User: The target is bacterial acyl carrier protein: MDSKLQKIFAETIGISIDKIADDLKYSSIPEWDSITHMTLIAVIEQEFDIMIDAEDVIDMNSFAKAKEIVAKYMD
The starting binder is a nanobody, numbered sequentially along its chain: EVQLVESGGGLVQPGGSLRLSCAASGFTFSSYWMSWVRQAPGKGLEWVSYIQRSGGKANYADSVKGRFTISRDNSKNTLYLQMNSLRAEDTASYYCARINLNLAIVDVWGQGTLVTVSS

Structure prediction before any mutation:
Amino acid sequence: MDSKLQKIFAETIGISIDKIADDLKYSSIPEWDSITHMTLIAVIEQEFDIMIDAEDVIDMNSFAKAKEIVAKYMD
Amino acid sequence: EVQLVESGGGLVQPGGSLRLSCAASGFTFSSYWMSWVRQAPGKGLEWVSYIQRSGGKANYADSVKGRFTISRDNSKNTLYLQMNSLRAEDTASYYCARINLNLAIVDVWGQGTLVTVSS
């Protein structure tokens, strides 16, 4: 789960996978903007076959938070 | 040639409604997730909504949830955005955008249609 999610982040945001760490935050890098955020959610939903609620889409503002949120829908 | 062409924008009063259309051509429309993105004057791009290729599932930005509805007609290669209860802050150019999930990007953009919400 964590490594698959890390790959999705790297591919969607367009940065090196070793930059995808728990402290990576929305708006802390220019590559993670509103459009890549939307794309990231869409990719996650397809790859994990889940539907992420709007509150969680807004709350997914870091890689650490993304792991927590995705785990919630996998249970 | 891959194209997305938006229409339906215009001037509307606060509280009013408007429906945007996006005509798709040059690709297999039903194979792609689609989205609406907007840009208010002098601001950055803000995603509005996206919809799965089948039209069965959609998601919305918090600022439009409950007021806007995305839909698609795969037989007509057309994406729609129904906008209700419009507010001044909805004033923006609205773009139709194709999501390429295999590449994890938005890879095709329309030219945009302007929506102005003003009394």
């Amino acid at each position: 789960m964590d490594s698959k999610l890390q790959k999705i982040f790297a591919e969607t945001i367009g940065i090196s996978i070793d930059k995808i760490a728990d402290d990576l935050k929305y708006s802390s890098i220019p590559e993670w903007d509103s459009i890549t955020h939307m794309t990231l959610i869409a990719v996650i939903e397809q790859e994990f076959d889940i539907m992420i609620d709007a509150e969680d889409v807004i709350d997914m503002n870091s890689f650490a938070k993304a792991k927590e949120i995705v785990a919630k829908y996998m249970d | 040639e891959v194209q997305l062409v938006e229409s339906g924008g215009g001037l509307v009063q606060p509280g009013g409604s408007l429906r945007l259309s996006c005509a798709a051509s040059g690709f297999t429309f039903s194979s792609y997730w689609m989205s609406w993105v907007r840009q208010a004057p002098g601001k950055g791009l803000e995603w509005v909504s996206y919809i799965q290729r089948s039209g069965g599932k959609a998601n919305y930005a918090d600022s439009v949830k409950g007021r806007f509805t995305i839909s698609r007609d795969n037989s007509k290669n057309t994406l729609y955005l129904q906008m209700n209860s419009l507010r001044a802050e909805d004033t923006a150019s609205y773009y139709c955008a194709r999501i390429n999930l295999n590449l994890a990007i938005v890879d095709v953009w329309g030219q945009g249609t302007l929506v102005t919400v003003s009394s």
Where do they meet?

Expert: On a largely helical surface, where the target's hydrophobic Ile35, Met38, Ile41 and Ala42 lead toward polar Glu45 and Gln46 and a loop from Ile50 to Ile52. None of these binders has been made or assayed; structures and outcomes alike are computed.

User: What does Gln52Arg/Leu103Lys do to the starting binder?

Expert: Neither Gln52 in CDR2 nor Leu103 in CDR3 touches the target steadily. This candidate is predicted to bind more tightly and becomes the incumbent, the base for further edits. Arg52 forms a salt bridge with target Glu45, hydrogen-bonds to Ile50's backbone and packs against Met51. Lys103 makes no steady contact, so arginine is the likelier contributor, though the edits are not separated.

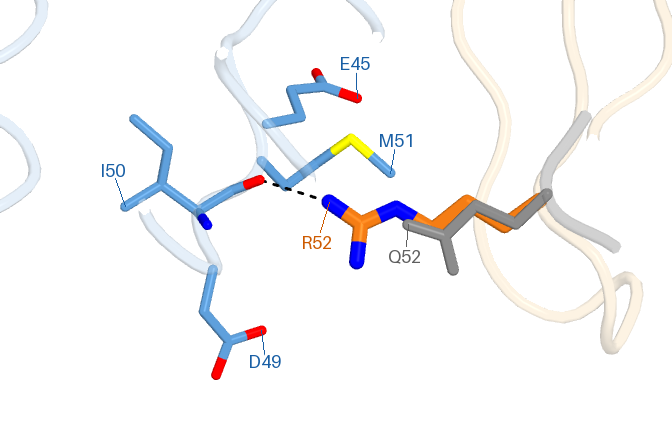
Gln52Arg near target Glu45, Ile50 and Met51, with the old side chain gray, the new orange and target residues blue. Each close-up shows one of several predicted models, with close polar atoms joined by dashes; the text counts only contacts that most of the models share.

User: And Arg53Lys?

Expert: Arg53, in CDR2, hydrogen-bonds to target Gln46. The calculation favors the edit, so it is kept. Lys53 has no steady contact, leaving the gain unexplained.

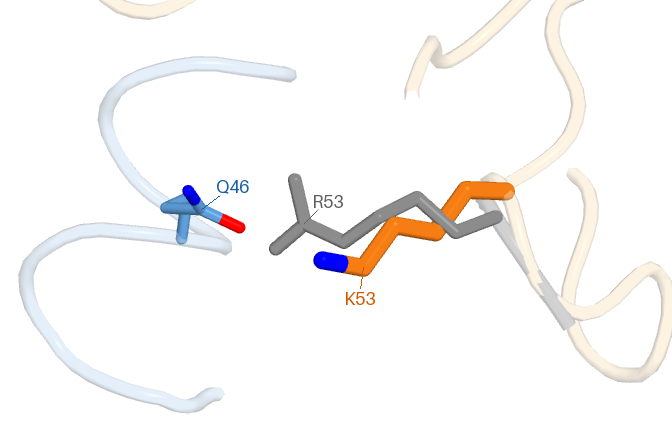
Arg53Lys beside target Gln46.

User: What about Tyr50Ile/Lys57Arg?

Expert: In CDR2, Tyr50 lies against target Met38, Ile41, Ala42 and Glu45, hydrogen-bonding to the last, while Lys57 rests on Met51. The candidate is expected to be a much weaker binder and is dropped. No reliable pose emerges. Losing the ring may matter, but either edit could be responsible.

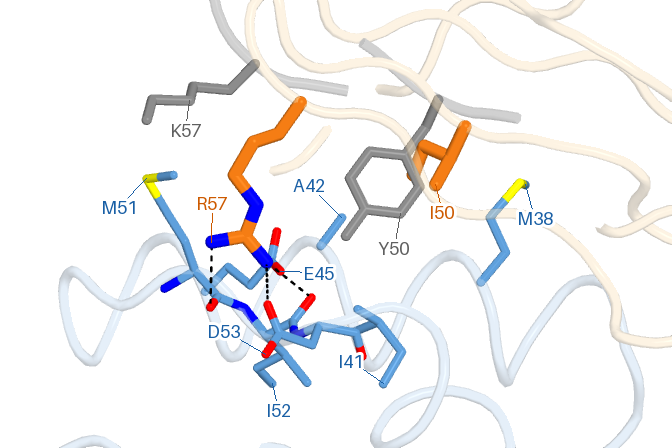
Tyr50Ile/Lys57Arg near target Met38, Glu45 and Met51.

User: How does Gly56Asn/Ile105Arg fare?

Expert: Gly56 in CDR2 has no steady contact, and Ile105 in CDR3 grazes target Thr39. The pair is predicted to strengthen binding greatly, making this the incumbent. Asn56 only brushes Met51, and Arg105 Thr39. However, binder Lys57 gains a salt bridge to Glu45 and a hydrogen bond to target Ile52's backbone, which binder Asn59 loses. The benefit may be indirect, through a repositioned CDR2, and neither edit can be singled out.

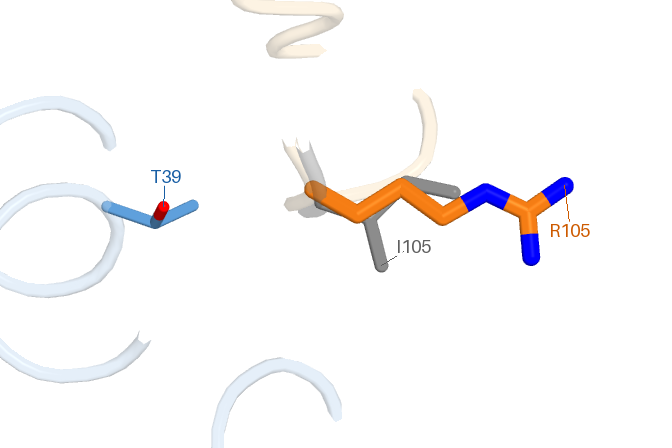
Ile105Arg beside target Thr39.

User: What happens with Trp33Ser/Tyr50Met?

Expert: Trp33, in CDR1, covers target Ala42, Glu45 and Gln46; Tyr50 now packs on Met38, Ile41 and Ala42 and still bonds to Glu45. The calculation strongly disfavors this candidate. Its placement is uncertain, plausibly because removing both rings strips away much of the packing surface.

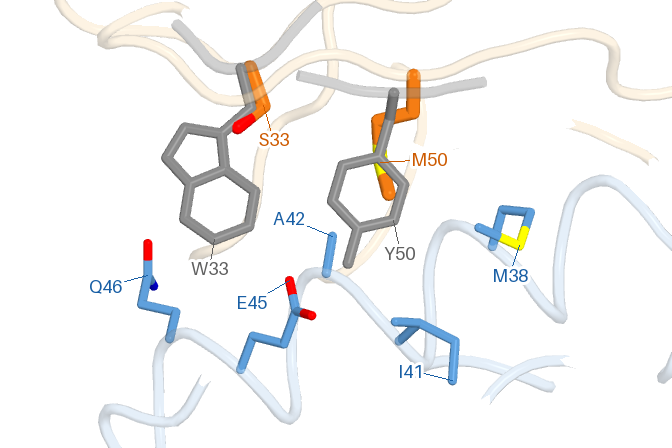
Trp33Ser/Tyr50Met near target Met38, Ala42, Glu45 and Gln46.

User: And Arg52Val/Arg105Asn?

Expert: Arg52 pairs with target Glu45 and bonds to Ile50's backbone, whereas Arg105 skims Thr39. Binding is predicted to be far weaker, so the incumbent stays. Asn105 still skims Thr39, but Val52 has no steady contact, and binder Lys57 loses its backbone bond. The missing salt bridge is a likely cause.

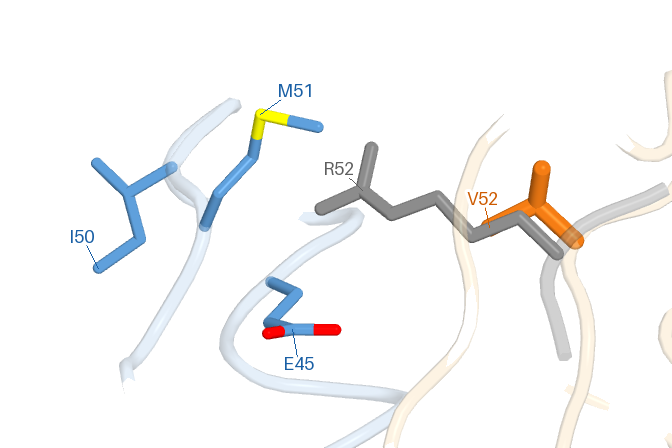
Arg52Val near target Glu45, Ile50 and Met51.

User: What about Tyr50Trp/Val106Ile?

Expert: Tyr50 supplies packing and its bond to target Glu45; Val106, in CDR3, lightly touches Ile35, Met38 and Thr39. These edits are predicted to weaken binding sharply and are discarded. Trp50 packs in the same place but bonds to Met38's backbone instead, and Ile106 only grazes Ile35. Binder Trp33, Ser35 and Trp47 each lose a contact, hinting that the larger ring displaces its neighbors, though Ile106 may contribute.

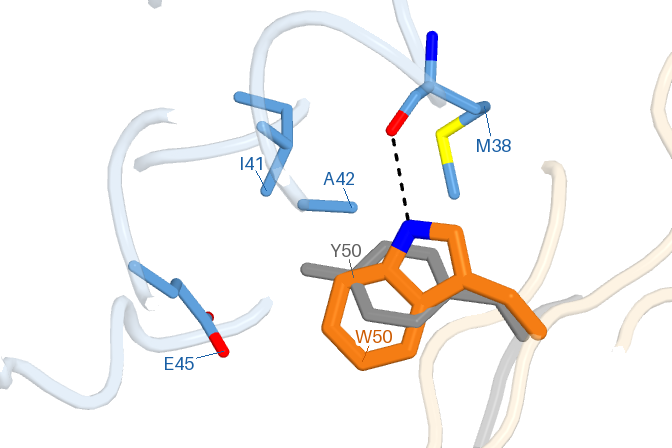
Tyr50Trp against target Met38, Ile41, Ala42 and Glu45.

User: What does Arg52Val do alone?

Expert: It removes the arginine linking target Glu45 and Ile50. The result is expected to be a far weaker binder. Val52 again finds no steady partner, so this edit suffices for a large loss, presumably because valine is short and uncharged.

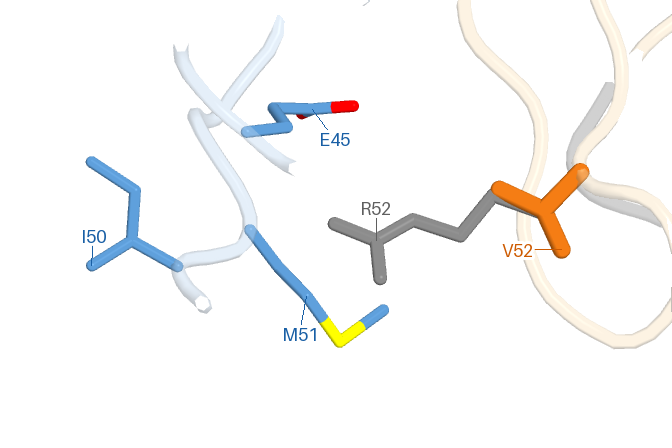
Arg52Val beside target Glu45, Ile50 and Met51.

User: And Trp33Ser/Tyr50Phe?

Expert: Both original rings touch target Ala42 and Glu45. This candidate is heavily disfavored by the calculation. No dependable pose is found, so keeping a ring at 50 apparently cannot offset losing both the tryptophan and the tyrosine hydroxyl.

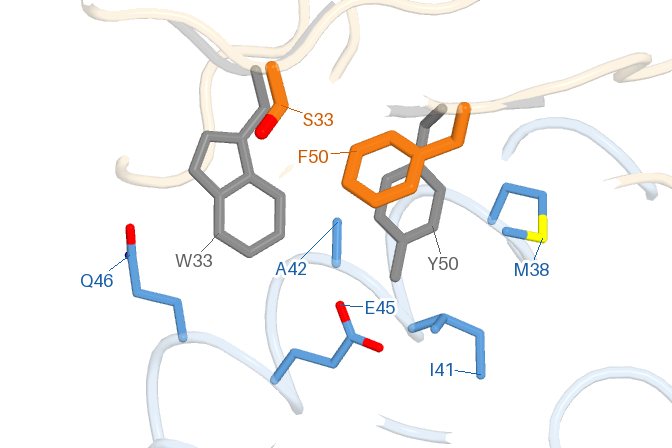
Trp33Ser/Tyr50Phe near target Met38, Ala42, Glu45 and Gln46.

User: How about Tyr50Phe/Arg52Lys?

Expert: Tyr50 and Arg52 both make polar contacts with target Glu45. The candidate is predicted to bind much more weakly, and the incumbent holds. Phe50 keeps the packing but has no hydroxyl to bond with, while Lys52 merely brushes Glu45, Ile50 and Met51. Ring and charge alone seem insufficient, although each edit's share is unknown.

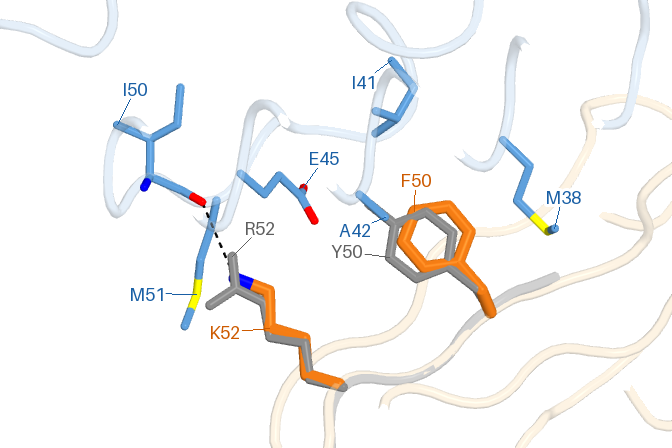
Tyr50Phe/Arg52Lys near target Met38, Glu45 and Ile50.

User: What comes of Leu101Thr?

Expert: Leu101, in CDR3, sits against target Ala42, Val43 and Gln46. Threonine is predicted to weaken binding substantially and is not kept. It gains a hydrogen bond to Gln46 but loses Val43, and binder Asn59 gives up a bond to Glu45. Hydrophobic bulk probably matters more here than an added polar contact.

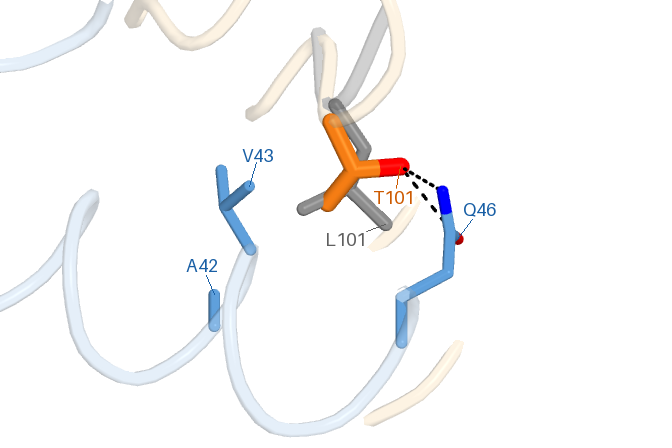
Leu101Thr beside target Ala42, Val43 and Gln46.

User: And Arg52Ile?

Expert: Arg52 holds target Glu45 and the backbone of Ile50. The calculation strongly disfavors the swap. The new isoleucine just grazes Met51, and binder Lys57 loses its backbone bond. As with valine, a hydrocarbon side chain evidently cannot replace arginine's polar links.

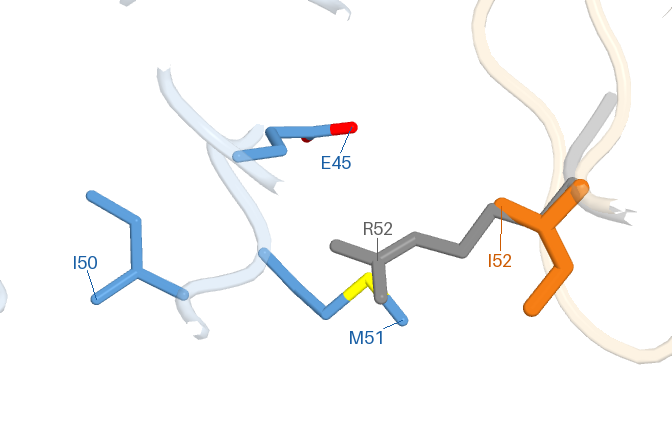
Arg52Ile near target Glu45, Ile50 and Met51.

User: What about Ala104Gly/Val106Pro?

Expert: In CDR3, Ala104 rests on target Thr12, and Val106 brushes Ile35, Met38 and Thr39. A much weaker binder is expected, so neither edit is kept. Gly104 makes only glancing contacts. Pro106 packs against Ile35, but binder Trp109 loses that residue and Ile99 loses Met38. Glycine loosens a backbone and proline constrains it, so either could reshape the loop.

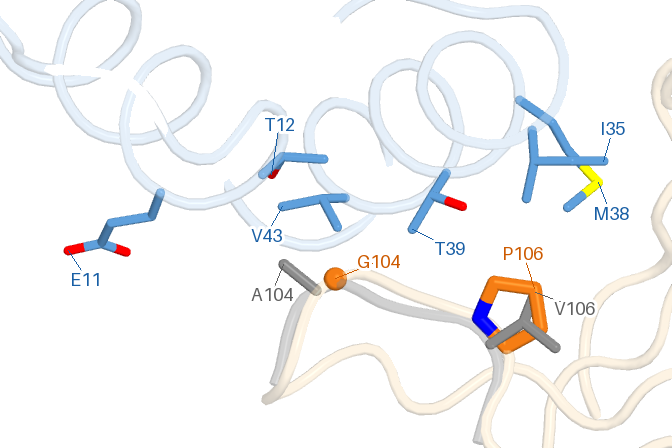
Ala104Gly/Val106Pro near target Thr12, Ile35 and Met38.

User: And Asn102Ser/Lys103Ala?

Expert: Asn102, in CDR3, grazes target Glu11, while Lys103 has no steady partner. Predicted binding is about the same, so the incumbent stays. Ser102 and Ala103 repeat that pattern, suggesting neither side chain carries the interface.

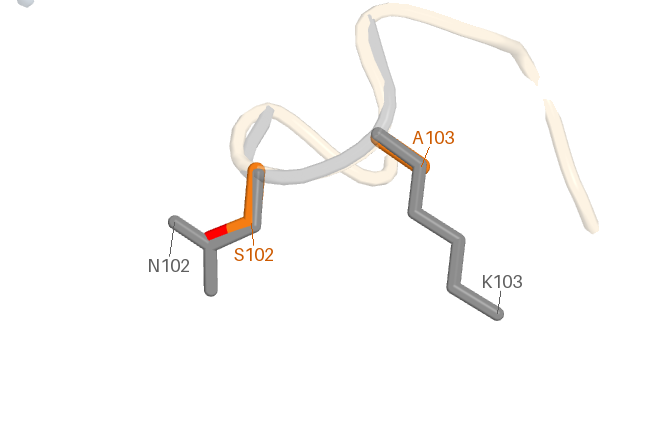
Asn102Ser/Lys103Ala, with no target residue close enough to draw.

User: What does Trp33Tyr do?

Expert: Trp33 spans target Ala42, Glu45 and Gln46. With tyrosine, the nanobody is predicted to bind far more weakly, and the edit is dropped. Tyr33 keeps Ala42 and hydrogen-bonds to Glu45 but loses Gln46, while binder Arg52 loses its bond to target Ile50. The broader tryptophan ring probably both covers the helix and supports neighboring contacts.

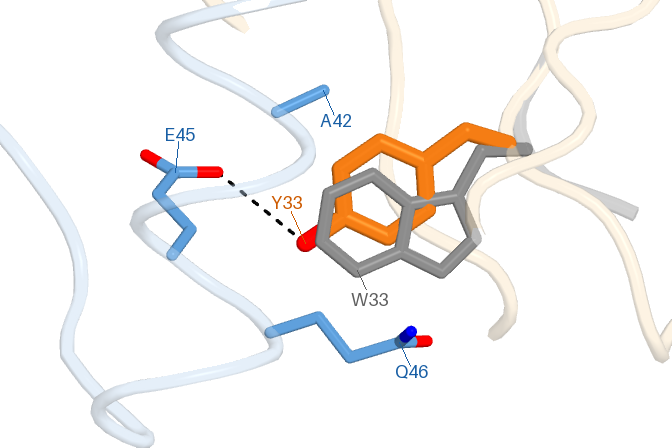
Trp33Tyr beside target Ala42, Glu45 and Gln46.

User: How does Asn102Ser/Arg105Met fare?

Expert: The old residues lightly touch target Glu11 and Thr39, respectively. The calculation has no real preference, leaving the incumbent in place. Both light contacts persist, and binder Val106 gains packing on Ile35 without evident benefit.

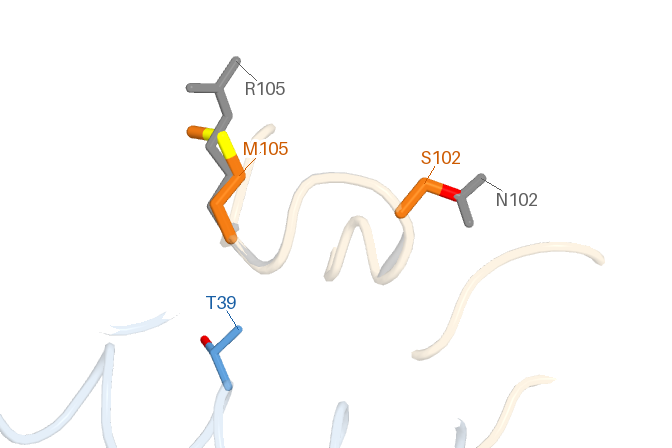
Asn102Ser/Arg105Met near target Thr39.

User: And Arg105Met alone?

Expert: Arg105 only skims target Thr39. Binding is predicted to change little, and arginine stays. Met105 skims the same residue, so the earlier gain from Gly56Asn/Ile105Arg probably does not require a charge here.

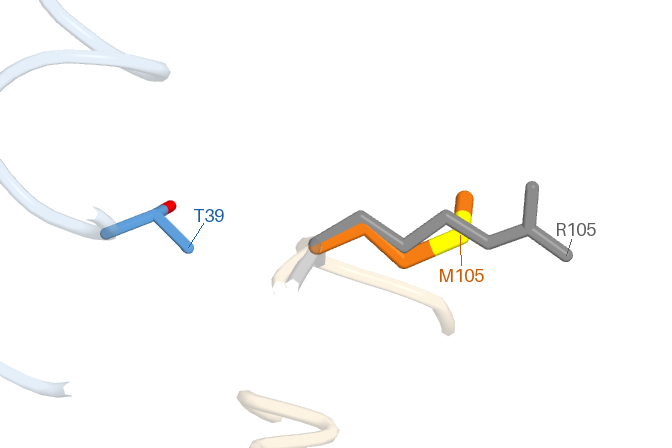
Arg105Met beside target Thr39.

User: What about Asn102Ser alone?

Expert: Asn102 has just a glancing contact with target Glu11. The candidate is expected to be a comparable binder and is not adopted. Serine keeps that contact, consistent with a peripheral position.

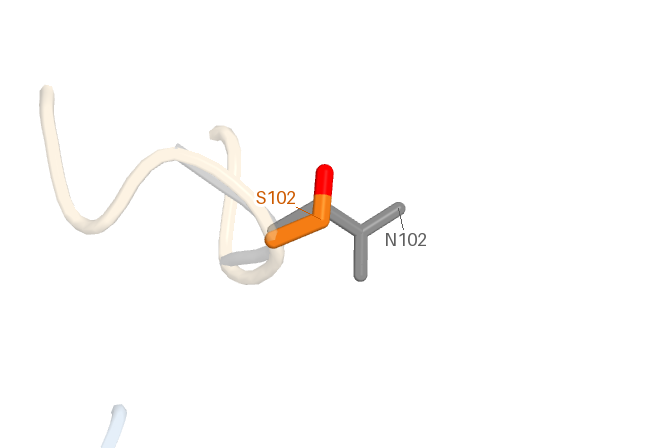
Asn102Ser, with no target residue near enough to show.

User: And Leu101Ile?

Expert: Leu101 packs against target Ala42, Val43 and Gln46. The edit is predicted to leave binding essentially unchanged, so leucine remains. Ile101 keeps all three contacts, suggesting that hydrophobic size matters more than exact branching.

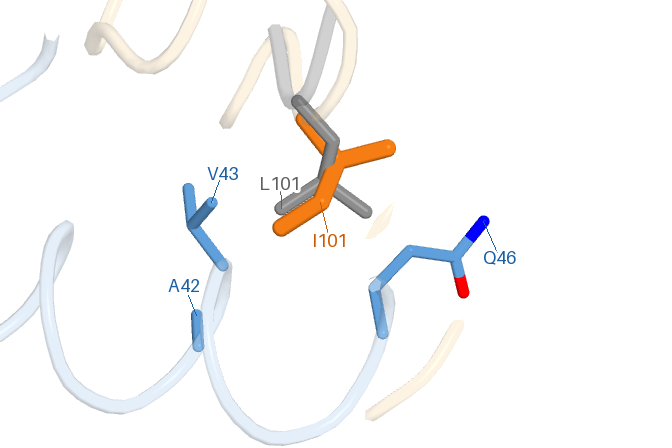
Leu101Ile against target Ala42, Val43 and Gln46.

User: Which design is best overall?

Expert: The incumbent, carrying Gln52Arg/Arg53Lys/Gly56Asn/Leu103Lys/Ile105Arg, is predicted to bind much more tightly than the start, with a confidently modelled interface.
Its sequence is: EVQLVESGGGLVQPGGSLRLSCAASGFTFSSYWMSWVRQAPGKGLEWVSYIRKSGNKANYADSVKGRFTISRDNSKNTLYLQMNSLRAEDTASYYCARINLNKARVDVWGQGTLVTVSS

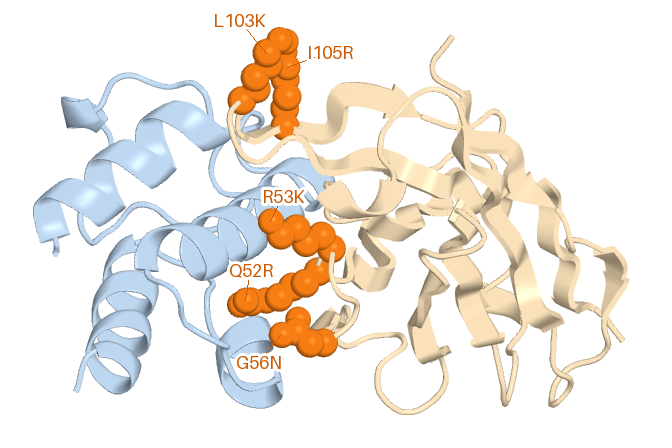
The final complex, with the target pale blue, the binder pale orange and side chains that differ from the start as orange spheres.

User: What does this target want from a binder?

Expert: The predictions favor polar partners around target Glu45, here the binder's Arg52, Lys57, Tyr50 and Asn59, with Arg52 and Lys57 also bonding to the adjacent loop's backbone. Alongside them, they favor broad packing on the helix: tryptophan at binder position 33, leucine or isoleucine at 101, and probably tyrosine at 50, though that position never changes alone. The binder's framework residues Val37, Leu45, Trp47 and Trp109 cover target Ile35 and Met38, but their preferences are unexplored.

Binder positions 102, 103 and 105 appear tolerant. The predictions argue against aliphatic residues at 52, a smaller ring at 33, threonine at 101, and glycine at 104 combined with proline at 106. A new hydrogen bond does not appear to repay lost packing at 33 or 101.